Tuning a nanobody against an actinomycete immunity protein

The target is immunity protein 8 of a polymorphic toxin system from Actinomycetes, or possibly one domain of it. The site spans several strands and their neighbouring loops, where many acidic residues lie among exposed aromatic and aliphatic side chains.

Target sequence: MRAALRETYSLDDDVEIDAYTPADPTNDGVRVRLMIGPADGPGEESFDVLVCTPAWLSDSVAEHGPQLGRHLLVVETLDLAGAVAFLREHVESLEAPDWHGLAAQLARVGHWEFEDYTP

Starting nanobody (VHH, 123 residues): EVQLLESGGGEVQPGGSLRLSCAASGFILRHYFMSWYRQAPGKQREWVSVILAGGSTFYAESVKGRFTISRDNAKNTLYLQMSSLRAEDTAVYYCAKEAPGGEIGLVENVDYWGQGTLVTVKP

Computed backbone of the complex, before any changes:
């Protein structure tokens, strides 16, 4: 079973990925939601990734202290369309016997929507 | 500007039904986790139901099988279909946009609240 990246959008605002323009491309961080489902079946689940530059991380650590660095895509400059193209290629190259196995691999890439569910 | 406008509340007999609506503006509703919460007189606000970005739904045990959360993405509107209503369902019902990355069901993790709509189930 392979994954399909169905949709991606910014969680900071609803700006289109292709229209996103950072004020400083070398110092920026954007949280994106990846909607991913089975390539040959219906459904989708969310996986959240922080796309950021080294300068942005340096500033974040200086302000907030140590961070575990989970679910990051670190890029030299914030080309959001380019970052999403990289994520699509990586995500769609993954294989597993079923959705559960595939979602477990995807959860290493992005923060999976079911990780924090506690009714 | 994010706004959530609830409607459809009212007075109903036990066993009755109501459909609540929440018109969202300032964001694309289907991109986020959306919840209903309620607050009975003298009680804390409690989670009722959530719909996730992918369309999966979850319910508090007290309403499971009686309430159905849904959305109309073209109208940017969230719904709560309530059936088999009981006196203990009497509350102000709130539409909520959940903060990304926060635990669902915690009031402090809600990004934006609606103003609420009153549901009264007669004794």
């Amino acid at each position: 079973m392979r994954a399909a990246l169905r949709e991606t959008y910014s969680l900071d605002d609803d700006v289109e990925i292709d229209a996103y323009t950072p004020a400083d491309p070398t110092n920026d961080g954007v949280r994106v939601r990846l909607m991913i489902g089975p390539a040959d079946g219906p459904g989708e689940e969310s996986f959240d990734v922080l796309v950021c530059t080294p300068a942005w991380l340096s500033d974040s650590v200086a302000e907030h202290g140590p961070q575990l660095g989970r679910h990051l895509l670190v890029v030299e400059t914030l080309d959001l369309a380019g970052a999403v193209a990289f994520l699509r290629e990586h995500v769609e190259s993954l294989e597993a016997p079923d959705w559960h196995g595939l979602a477990a691999q995807l959860a290493r890439v992005g923060h999976w929507e079911f990780e924090d569910y506690t009714p | 500007e994010v706004q959530l406008l609830e409607s459809g509340g009212g007075e109903v007999q036990p066993g009755g039904s109501l459909r609540l609506s929440c018109a969202a503006s300032g964001f694309i509703l289907r991109h986020y986790f959306m919840s209903w919460y309620r607050q009975a007189p003298g009680k804390q606000r409690e989670w009722v139901s959530v719909i996730l970005a992918g369309g999966s739904t979850f319910y508090a045990e007290s309403v499971k099988g009686r309430f159905t959360i849904s959305r109309d993405n073209a109208k940017n509107t969230l719904y709560l279909q309530m059936s088999s209503l009981r006196a203990e369902d009497t509350a102000v019902y709130y539409c909520a946009k959940e903060a990304p990355g926060g635990e669902i069901g915690l009031v402090e993790n809600v990004d934006y609240w609606g103003q609420g709509t009153l549901v009264t189930v007669k004794p």

All structures and changes in binding here come from computation, not from measurement. Numbering is sequential along each chain and follows no antibody scheme.

At the start, the binder's CDR1 lies against target E7, Y9, L11, D14 and R33, and also reaches E113. CDR2 covers target M35, E113, F114 and Y117, while P100 of CDR3 rests on target L11. Each step applies one or more swaps to the parent, meaning the best design so far, and is compared with it.

Step 1. When introduced into this binder, G to L at position 105 has no appreciable effect on predicted binding. This CDR3 glycine has no steady contact with the target, and the leucine only grazes target S60 and H64. The pose shifts and binder V50 meets target Y117, but these changes bring no net gain, so the parent keeps G105.

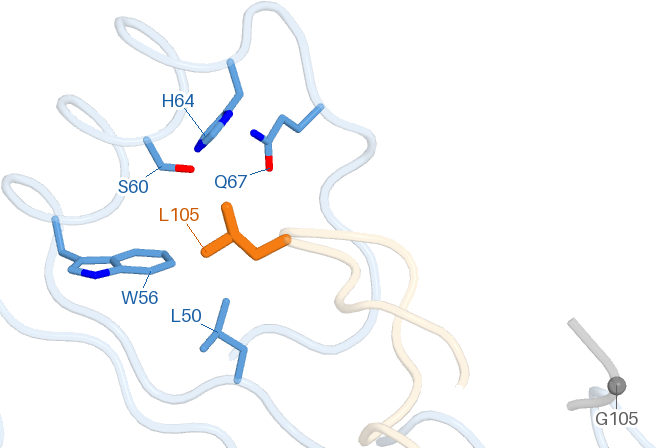
G to L at position 105 near target S60 and H64, with the old binder laid onto the new pose, the old side chain gray, the new one orange and target residues blue. Only one of the repeated predictions is pictured each time, with dashes for its possible hydrogen bonds; the discussion ignores those that don't recur across predictions.

Step 2. Here E to R at position 103 raises predicted binding sharply. The glutamate, in CDR3, has no lasting partner, and the arginine just brushes target T118, so direct contacts hardly explain the gain. Electrostatics is a plausible cause: a negative charge becomes positive near an acidic target loop carrying E113 and D116. This variant becomes the parent.

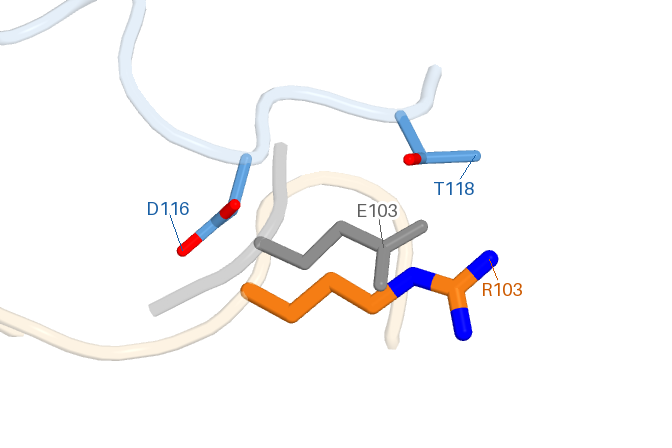
E to R at position 103, with target D116 and T118.

Step 3. The variant with G to W at position 54 is predicted to bind far less strongly than the parent. The CDR2 glycine sits just within reach of target M35, E44 and E113, whereas the tryptophan variant cannot be placed reliably on the target. Probably the indole has no room there, or the loop needs the backbone freedom of glycine. G54 stays.

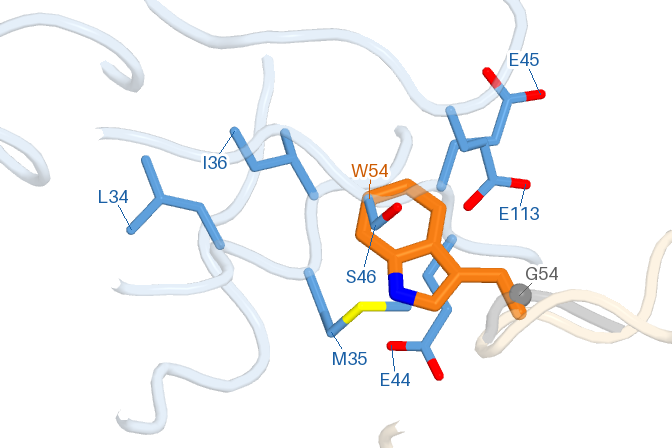
G to W at position 54, with the variant laid onto the parent's pose beside target M35, E44, S46 and E113.

Step 4. With L to F at position 52, the binder's modelled hold on the target is stronger. Both side chains lie against target E113 and F114, so this CDR2 position keeps the same partners. The broader, flat ring may cover them more fully and offer an aromatic match for target F114. F52 joins R103 in the parent.

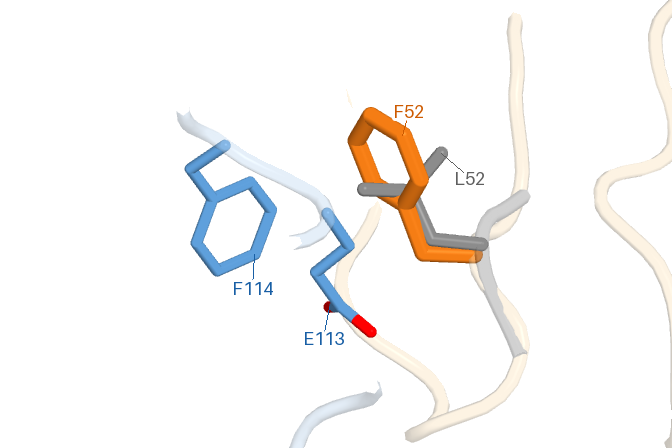
L to F at position 52, with target E113 and F114.

Step 5. Introduced into this parent, A to Y at position 53 severely impairs predicted binding. The CDR2 alanine nestles against target M35. Tyrosine instead contacts target R33, S46 and E113, with a hydrogen bond to R33 and a backbone one to E113, and other new contacts appear nearby. In CDR1, however, binder I28 and H31 lose their hydrogen bonds to target D14, and H31 loses its backbone bond to target Y9. The bulky ring seems to win its contacts by unseating CDR1, and the swap is dropped.

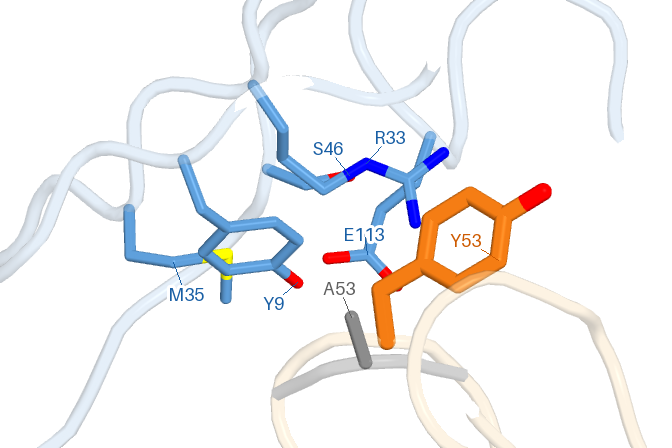
A to Y at position 53, with target Y9, R33, M35, S46 and E113.

Step 6. Here Y to E at position 32 lowers computed binding by a wide margin. The CDR1 tyrosine leans on target L11 and D14, hydrogen bonding to D14 and to the backbone of L11. Glutamate manages only a faint contact with target R33. Binder I28 and H31 also let go of target D14, although binder R103 settles against target D116. Losing the ring and placing an acid near an aspartate probably both hurt, and the parent retains Y32.

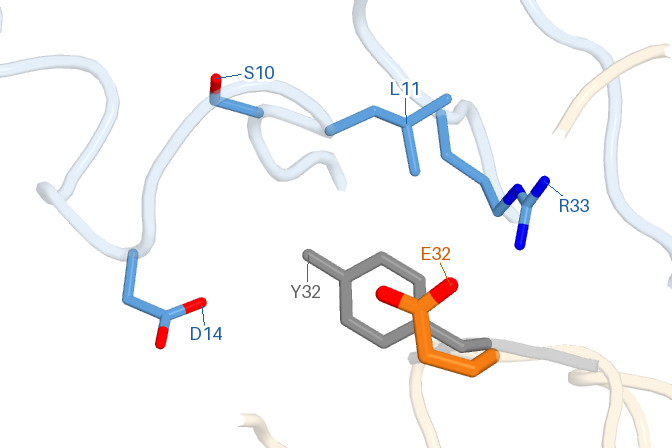
Y to E at position 32, with target S10, L11, D14 and R33.

Step 7. For F to P at position 52, the prediction is that the variant binds less strongly than the parent. Phenylalanine covers target E113 and F114, while proline scarcely reaches E113. Elsewhere, binder Y32 loses its bond to the target L11 backbone and binder R103 gains one to target T118. Together with step 4, this suggests that position 52 rewards a broad hydrophobic surface, though proline may also strain the backbone. F52 is kept.

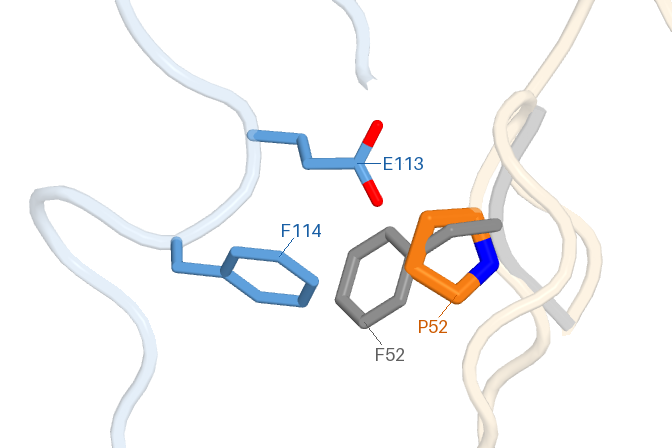
F to P at position 52, with target E113 and F114.

Step 8. In the variant with G to Y at position 101, the binder's predicted hold is essentially unchanged. The CDR3 glycine skims target H111, and the tyrosine lies against the target's R31. There appears to be room for a ring here, but the added contact earns nothing, so the swap is not carried forward.

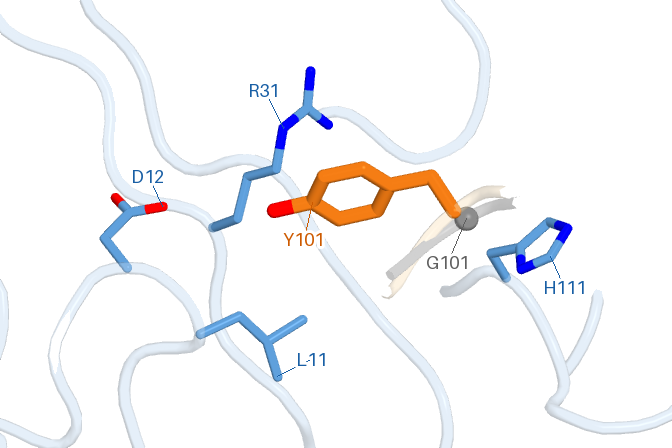
G to Y at position 101, with target L11, D12, R31 and H111.

Step 9. When made in this binder, R to W at position 103 is expected to impair binding greatly. The parent's arginine makes only glancing contact with target D116, yet with tryptophan no dependable model of the complex emerges. As in step 2, the likely asset is positive charge near an acidic surface, which a large neutral ring cannot supply. R103 remains.

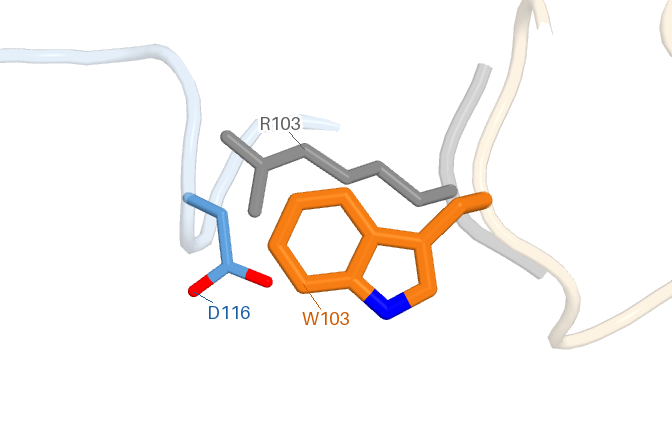
R to W at position 103, with target D116.

Step 10. Here H to R at position 31 and G to S at position 101 together raise predicted binding. In CDR1, arginine preserves histidine's packing against target Y9 and its backbone hydrogen bonds to target Y9 and R33, and turns the hydrogen bond with target D14 into a salt bridge. Serine, like glycine, only skims target H111. Binder Y32 gives up its bond to the target L11 backbone and its packing against D14. The salt bridge is a tempting explanation, but neither swap is tested alone, so the credit belongs to the pair. Both enter the parent.

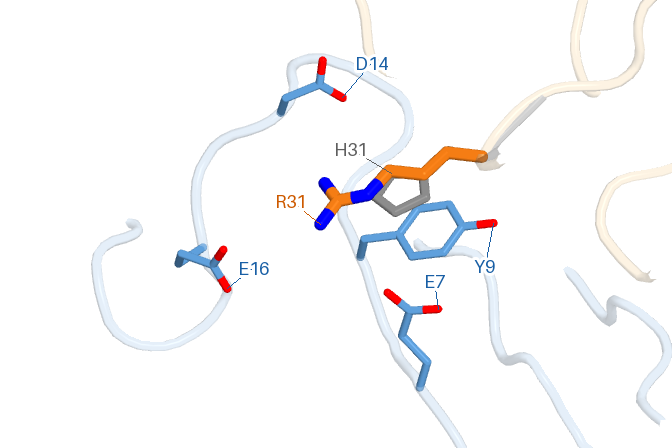
H to R at position 31, with target E7, Y9, D14 and E16.

Step 11. The variant with R to V at position 31 is computed to bind much less strongly than the parent. Valine still touches target Y9 and keeps the backbone bond to target R33, but the salt bridge to D14 and the backbone bond to Y9 are gone. Binder I28 also loses its bond to target D14 and P100 leaves target L11, while binder R30 gains a bond to target Y9. A short, branched, nonpolar side chain apparently cannot support this network, and arginine stays.

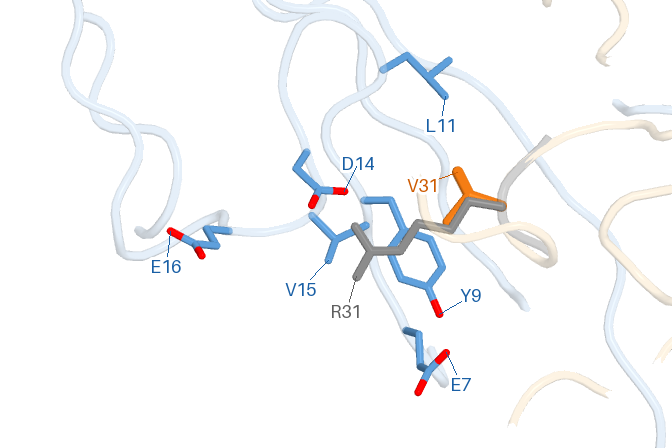
R to V at position 31, with target E7, Y9, L11 and D14.

Step 12. With F to L at position 27 and P to L at position 100, the binder's modelled hold is far weaker. Either residue at 27, in CDR1, merely grazes target D14. L100 keeps proline's contact with target L11 and adds one with the target's R31. The binder's own R31 loses its backbone bond to target Y9, even as CDR1 picks up other contacts with Y9 and D14. Phenylalanine may support CDR1 from within and proline may stiffen CDR3, but their effects cannot be separated. Neither swap is kept.

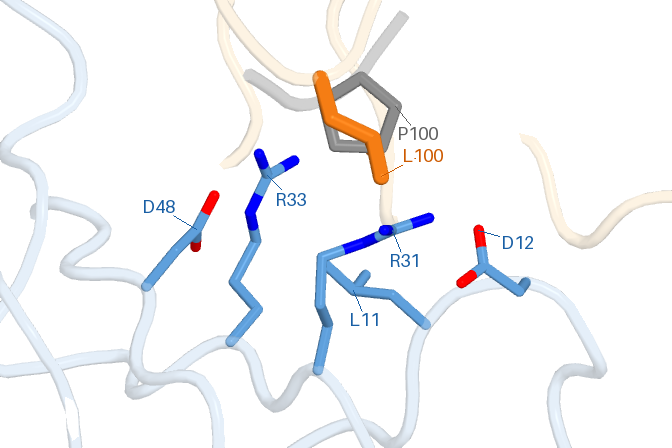
P to L at position 100, with target L11, D12, R31, R33 and D48.

Step 13. Placed in this binder, R to Y at position 31 heavily impairs predicted binding. Tyrosine retains the packing against target Y9 and both backbone bonds, and adds a hydrogen bond to target E7. What it lacks is the salt bridge to target D14. Histidine and arginine both engage that aspartate, whereas valine and tyrosine do not, so this link is probably what the position needs. The parent is unchanged.

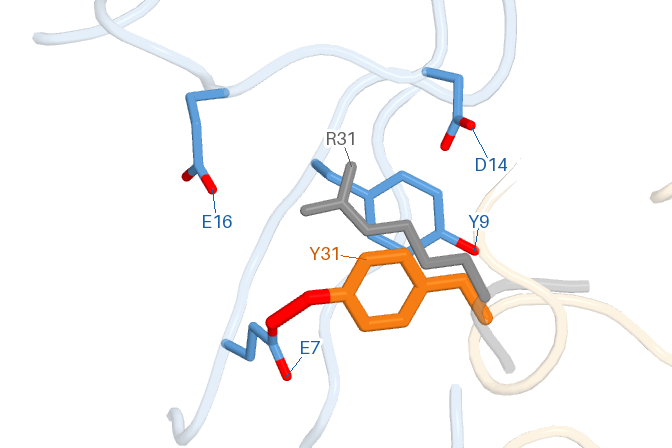
R to Y at position 31, with target E7, Y9, D14 and E16.

Step 14. Here F to L at position 58 keeps predicted binding about steady. Both CDR2 side chains rest against target F114 and Y117, and binder F33 gains a contact with target S46. Hydrophobic contact seems sufficient at this position, with or without a ring. With no clear gain, the parent keeps F58.

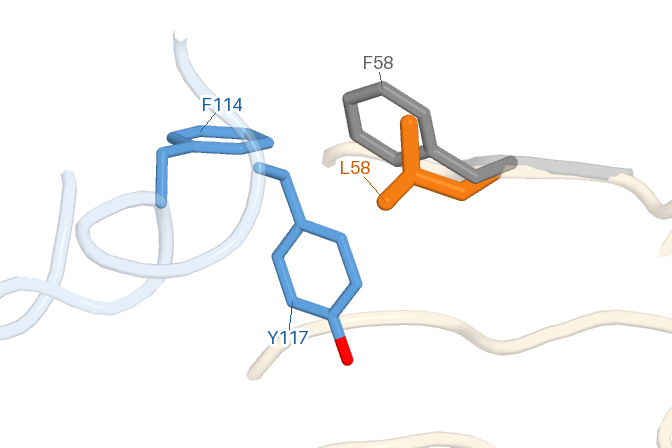
F to L at position 58, with target F114 and Y117.

Step 15. For F to Y at position 27, the variant is predicted to bind less strongly than the parent. Both rings make only marginal contact with target D14, but binder R31 loses its backbone bond to target Y9, as it does in step 12. The added hydroxyl may disturb the shape of CDR1, an indirect effect that the residue's own contacts do not reveal. F27 stays.

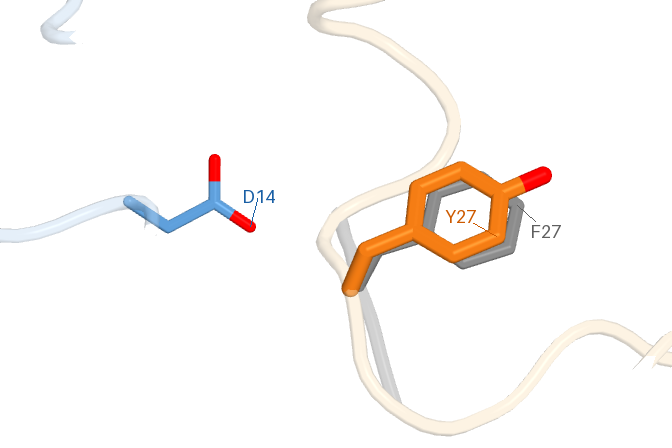
F to Y at position 27, with target D14.

The best design overall is the parent from step 10. It carries H to R at position 31, L to F at position 52, G to S at position 101 and E to R at position 103. It is predicted to bind far better than the starting nanobody, and its interface is modelled with confidence. In that model, binder R103 hydrogen bonds to the backbone of target D116, while binder I104 and framework W47 both meet target Y117.

Final sequence: EVQLLESGGGEVQPGGSLRLSCAASGFILRRYFMSWYRQAPGKQREWVSVIFAGGSTFYAESVKGRFTISRDNAKNTLYLQMSSLRAEDTAVYYCAKEAPSGRIGLVENVDYWGQGTLVTVKP

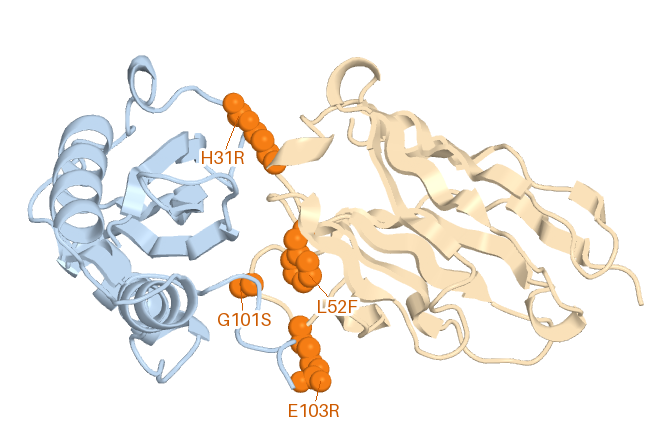
The whole final complex, with the target pale blue, the binder pale orange and the side chains that differ from the start as orange spheres.

So what does this target want from a binder? The predictions favor an intact CDR1 network, with binder I28, R31 and Y32 gathered around target D14, binder R30 paired with target E7, and backbone bonds from position 31 to target Y9 and R33. They favor arginine at binder positions 31 and 103, each near an acidic loop. Over target F114 and Y117 they favor hydrophobic cover, with phenylalanine the best of those tried at binder position 52 and either phenylalanine or leucine at 58.

On the binder, they argue against bulky rings at 53 and 54, glutamate at 32 or 103, proline at 52, and trading either of those two arginines for the neutral residues tried. F27 is best left alone, and perhaps P100 too. Extra contacts are no guarantee of better predicted binding, especially when they come at the expense of CDR1's backbone hydrogen bonds to target Y9 and D14.